A minibinder against the YokF endonuclease

An exposed tryptophan, offering a broad aromatic face amid charged side chains, marks the binding site on the target, the SPBc2 prophage-derived endonuclease YokF from Alphaproteobacteria. Every structure and binding outcome described here comes from computation rather than measurement.

Target sequence: MTSHIVVAVYLCAATCQPQQLRVWDGDSFLIGMKHGSERVRVLGLDTAEIDGKCSYEIQMAKKAKRRLAELANGQRIQILRNGKDKYGRTLARVLVNGNDVSQILINEGLARPWHGHREPWC

Starting binder, 93 residues: QNHITFANLQIVLAFFKKLKEALEKLSKKKQKKIVDEIKAMLVEFFKKNPVSNDDVMNEMRKILKLYSDALSADDIKEILMDAADMKLKVEEQ

The two are predicted to dock like this:
Amino acid sequence: MTSHIVVAVYLCAATCQPQQLRVWDGDSFLIGMKHGSERVRVLGLDTAEIDGKCSYEIQMAKKAKRRLAELANGQRIQILRNGKDKYGRTLARVLVNGNDVSQILINEGLARPWHGHREPWC
Amino acid sequence: QNHITFANLQIVLAFFKKLKEALEKLSKKKQKKIVDEIKAMLVEFFKKNPVSNDDVMNEMRKILKLYSDALSADDIKEILMDAADMKLKVEEQ
């Protein structure tokens, strides 16, 4: 199943507004429930892929996805946008109640910091 | 006899459009071979029982994983995100 996890958040910039996010995996989510929604890639992470080559990578990716959804659900989210990638996704730092989600996932062992090169997860 | 609905078909068309874009780096012969193989798998899938749009999404994901030598993980993610976007579009009133 190509499922995503839906979470309800408060997106905060000058003000906070209720919004839904669709968490696709541990470093990707969409803002809103309609087609054409903005796609966000979280900066700072070397993450396992849901469609990875081995069971370890797939399970780590599932854990990271669930954890990102748990961290965001019901919380105040800031999205600090910093460009787009070649697929048109917004590259961003994402803060949950002021805390960088990439640091949280890294500290919990669910992602690795980006060091300028990829290391295999298998 | 196949059981494809209009909604299923729209999702599949979006899938093939994005798949062909992801395969553009390959020779035309290899592009055609991969596209034809995937078409055949989906035709067989739709011959079985009526399927939900979620079932279609899951089958497309399983199929794409068979081509990990030709499609990067980001390619697969973007193909599936576009197909999921079409699924939302056809399921809206």

The tryptophan, Trp24, lies on a strand and is covered by Lys77, Leu80, Met81 and Ala84 of the binder's fourth helix. Acidic residues of that helix pair with the target's Arg39 and Arg89, while the third helix reaches the target's Asp51. Mutations always refer to the binder, and the starting design is the first lead.

K65N is expected to make little difference. Lys65, in the third helix, rests against the target's Asp51, and asparagine keeps that contact while adding a hydrogen bond. The bond may merely compensate for removing a positive charge near an acid. Lysine stays.

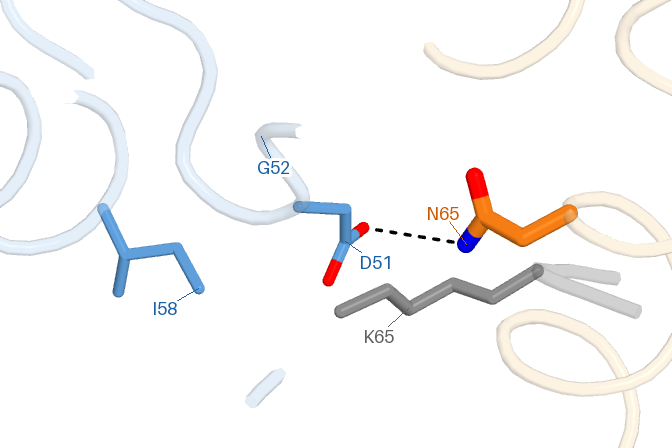
K65N near the target's Asp51, Gly52 and Ile58, with the old side chain gray, the new one orange and target residues blue. Only one of the repeated predictions is pictured each time, with dashes for its possible hydrogen bonds; the text follows the consensus of the predictions, so the two can differ.

K18R is expected to help, and becomes the current lead. Lys18 of the first helix has no stable contact, whereas arginine approaches the target's Arg39, a pairing of like charges that hardly explains a gain. The benefit may be indirect, since the binder's Ser72 now hydrogen-bonds to the target's Tyr87.

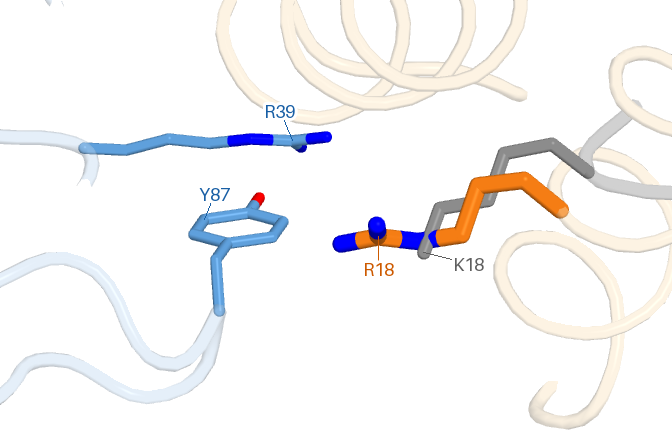
K18R with the target's Arg39 and Tyr87.

L66K should also help, by prediction, and is carried forward. Neither side chain at this third-helix position holds a contact with the target. The binder's distant Leu88 settles against the target's His35, but the cause of the gain is unclear.

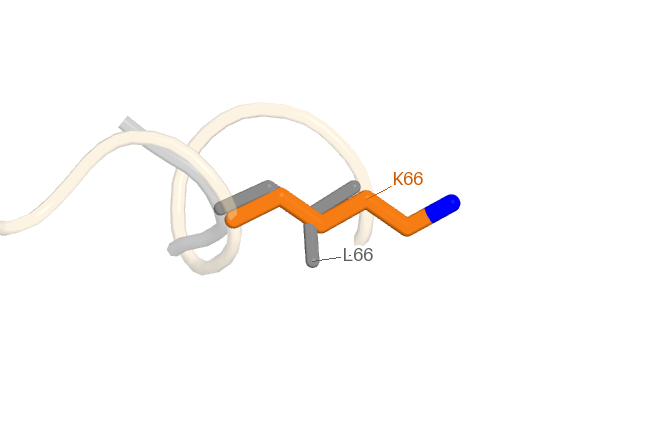
L66K, with no target residue close enough to draw.

With M86E, no real change is expected, and the current lead stands. Although position 86 belongs to the main binding helix, neither methionine nor glutamate engages the target.

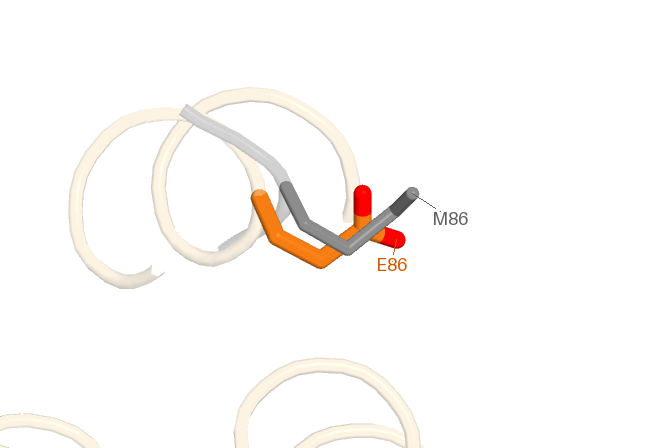
M86E, with no target residue in range.

The mutant N2L+M41K+E78A is expected to help and takes over as the current lead. Positions 2, in a loop, and 41, in the second helix, lie off the interface. Glu78 of the fourth helix forms salt bridges with the target's Arg39 and Arg89; alanine gives these up and retains only the packing on Tyr87. Meanwhile the binder's Arg18 reaches Tyr87, and its Asp75 pairs with the target's Lys86. The bridges from Glu78 appear dispensable, perhaps because other binder acids already serve those arginines, but no one mutation can be credited.

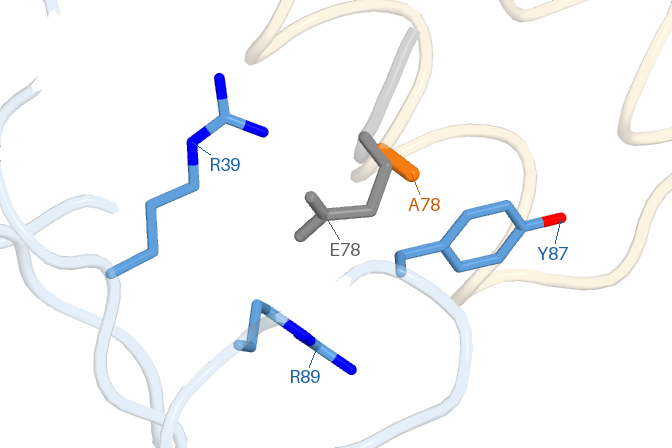
E78A beside the target's Arg39, Tyr87 and Arg89.

V51A is predicted to be neutral and is not kept. This loop position makes no lasting contact with the target as either valine or alanine.

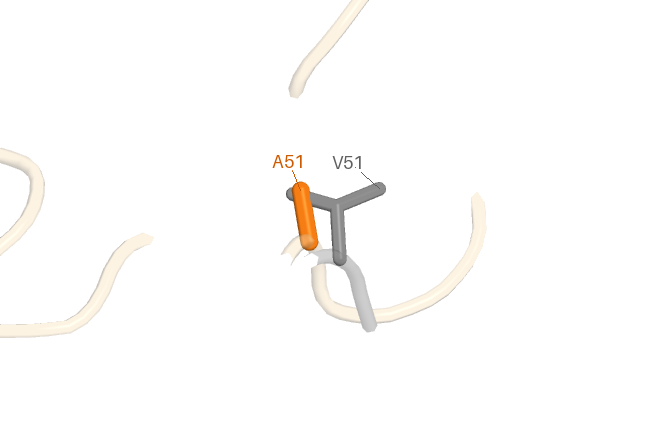
V51A, with no target residue nearby.

A22I+M81F+D82M+L88W is expected to hurt badly and is discarded. In the current lead, Ala22 of the first helix grazes the target's Tyr87, Met81 lies against Trp24 and Arg39, Asp82 pairs with Arg39, and Leu88 leans on Lys34 and His35. The mutant cannot be placed reliably on the target, so its contacts are unknown. Added bulk and a lost salt bridge are plausible causes, though they cannot be separated.

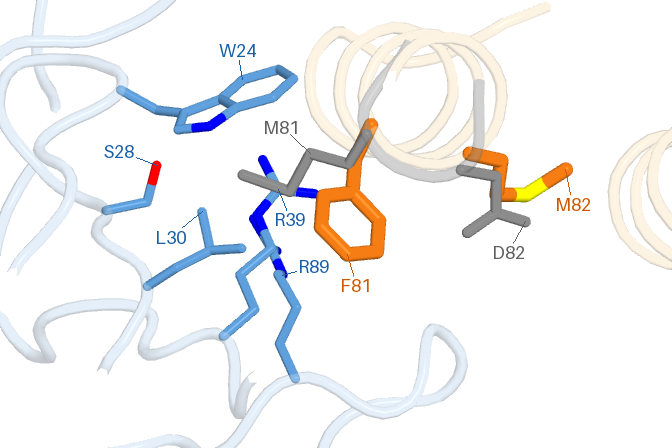
M81F and D82M with the target's Trp24, Leu30, Arg39 and Arg89.

R61V leaves predicted binding about where it was, and arginine is retained. Arg61, in the third helix, touches the target's Met1 and forms a salt bridge with Asp51; valine keeps only the Met1 contact. The bridge seems to be worth little, as is common for ion pairs exposed to water.

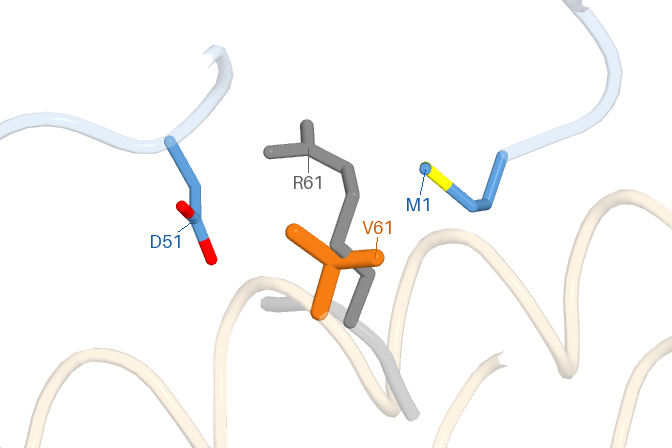
R61V with the target's Met1 and Asp51.

No appreciable effect is expected from L13M, which is set aside. It exchanges similar hydrophobic side chains in the first helix, neither in steady contact with the target.

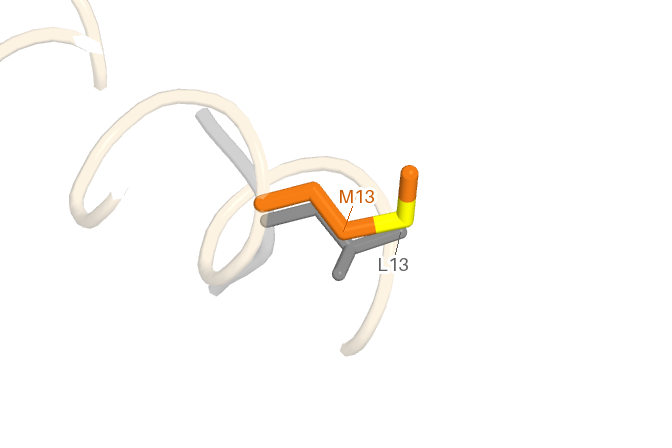
L13M, with no target residue within drawing distance.

K29E is likewise expected neither to help nor to hurt, and Lys29 remains. The charge is reversed at a second-helix position that stays clear of the target in both designs.

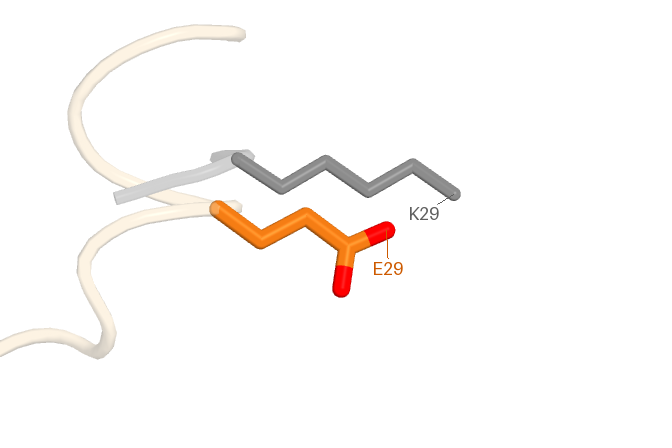
K29E, with no target residue in view.

For I11E, the expectation is that it hurts severely, and it is dropped. Ile11 of the first helix has no persistent target contact, while glutamate packs and hydrogen-bonds with the target's His35. Elsewhere, however, the binder's Arg18 leaves Tyr87, its Leu88 leaves Lys34, and its Lys77 nears the like-charged Arg41. Isoleucine may support the packing of the binder's helices, which a charge would disturb. A new hydrogen bond can thus accompany a much poorer design.

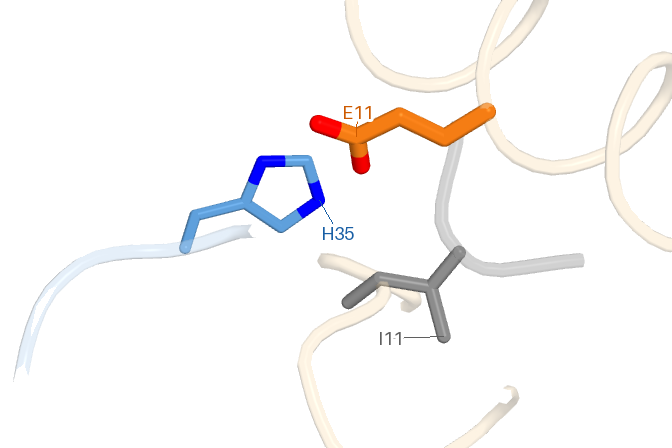
I11E and the target's His35, with the old binder superimposed on the new pose.

M86E, now made in the lead that carries Ala78, is again expected to have little effect. Position 86 still contacts nothing on the target, and the binder's Leu88 slips off Lys34 at no evident cost. Methionine stays.

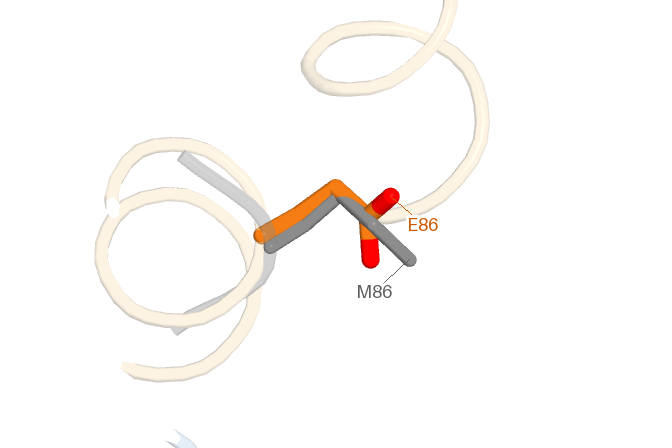
M86E, with no target residue near enough to show.

A22W+M81V+D85Q is expected to hurt greatly and is not adopted. No dependable model of the complex emerges. Tryptophan may crowd the target's Tyr87, and valine, shorter than methionine and less suited to a helix, may cover Trp24 poorly. Glutamine replaces Asp85, which sits against the target's His35 and hydrogen-bonds to the Gly36 backbone. Any of these could be responsible.

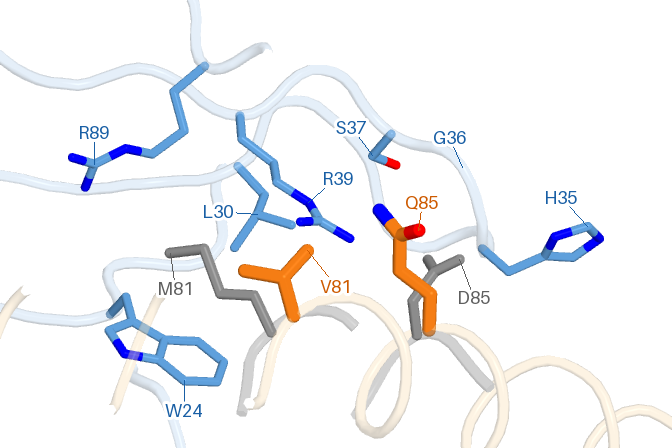
D85Q and M81V near the target's Trp24, His35, Gly36 and Arg39, with the mutant superimposed on the earlier design's pose.

A73R comes out roughly even in predicted binding, so alanine is kept. Ala73 of the fourth helix touches the target's Glu49. Arginine adds salt bridges to Asp27 and Glu49 but also approaches the target's Arg41 and Arg118, so attraction and repulsion may cancel.

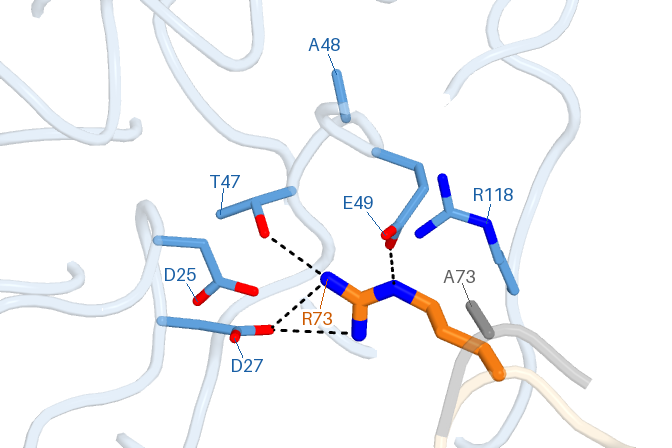
A73R among the target's Asp25, Asp27, Glu49 and Arg118.

N8Q+E24K+V35I+S68R is expected to help, making it the current lead. Binder positions 8, 24 and 35, in the first two helices, remain off the interface. Ser68 of the third helix only brushes the target's Lys53, whereas the longer arginine hydrogen-bonds to the backbone of Asp51. The binder's Asp74 also gains Tyr87 packing and a salt bridge with Arg118, although Asp75 loses its bridge to the target's Lys86. Arg68 is a plausible contributor, but is not tested alone.

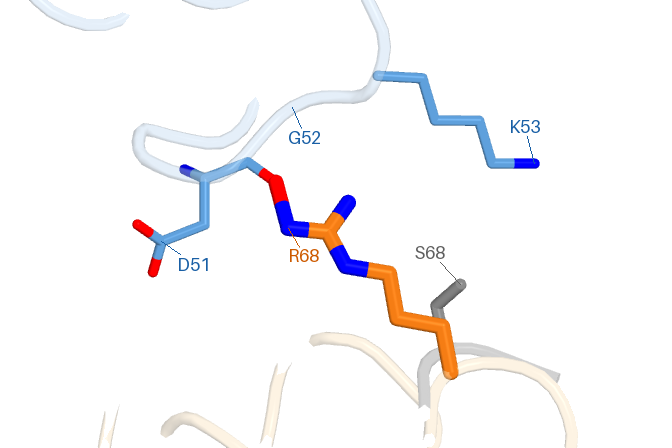
S68R with the target's Asp51, Gly52 and Lys53.

M81F on its own is expected to hurt, and methionine is retained. Phenylalanine preserves the contacts with the target's Trp24 and Arg39 and adds Leu30, yet the rigid ring probably fits less well than a flexible chain. It may account for part of the larger loss in the earlier mutant containing it.

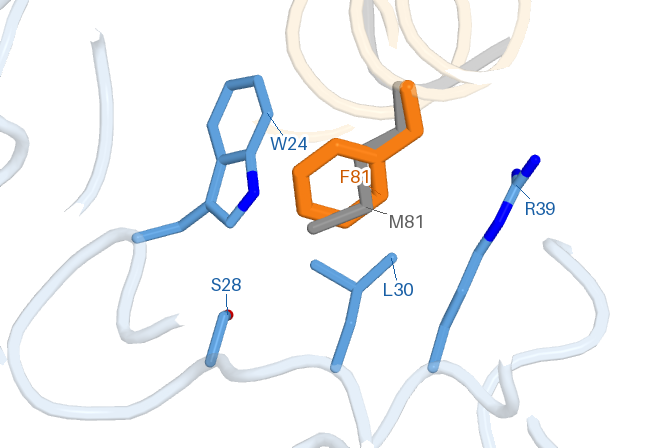
M81F against the target's Trp24, Ser28, Leu30 and Arg39.

The best design therefore combines N2L+N8Q+K18R+E24K+V35I+M41K+L66K+S68R+E78A. It is predicted to bind far better than the start, with a confidently modelled interface.

Final binder: QLHITFAQLQIVLAFFKRLKEALKKLSKKKQKKIIDEIKAKLVEFFKKNPVSNDDVMNEMRKILKKYRDALSADDIKAILMDAADMKLKVEEQ

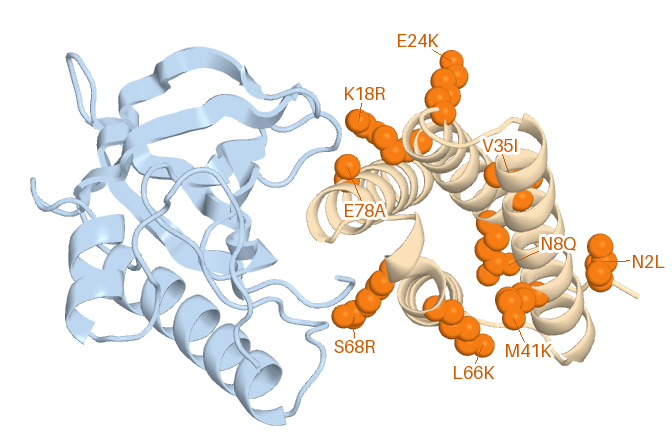
The final complex, with the target pale blue, the binder pale orange and side chains that differ from the start as orange spheres.

The predictions favor a helix laid across the target's Trp24, with flexible methionine at binder position 81 and small alanine at 84. Lys77 packs on the same ring while pairing with the target's Asp25 and Asp27. Acids at binder positions 74 and 82 answer the target's Arg89, Arg118 and Arg39, while Asp75 and Ala78 meet Tyr87. The binder's Asp85, Leu88, Lys89 and Glu92 hold the His35 loop. Most of these roles rest on modelled contacts rather than individual mutations.

The favored design also has arginine at 68 to reach the target's Asp51 backbone, along with Arg18 and Lys66, whose predicted benefits remain unexplained. Salt bridges from binder positions 61, 73 and 78 appear optional. The predictions argue against glutamate in place of Ile11, phenylalanine at 81, and combinations that enlarge Ala22 while altering the binder's contacts with Trp24 and the His35 loop.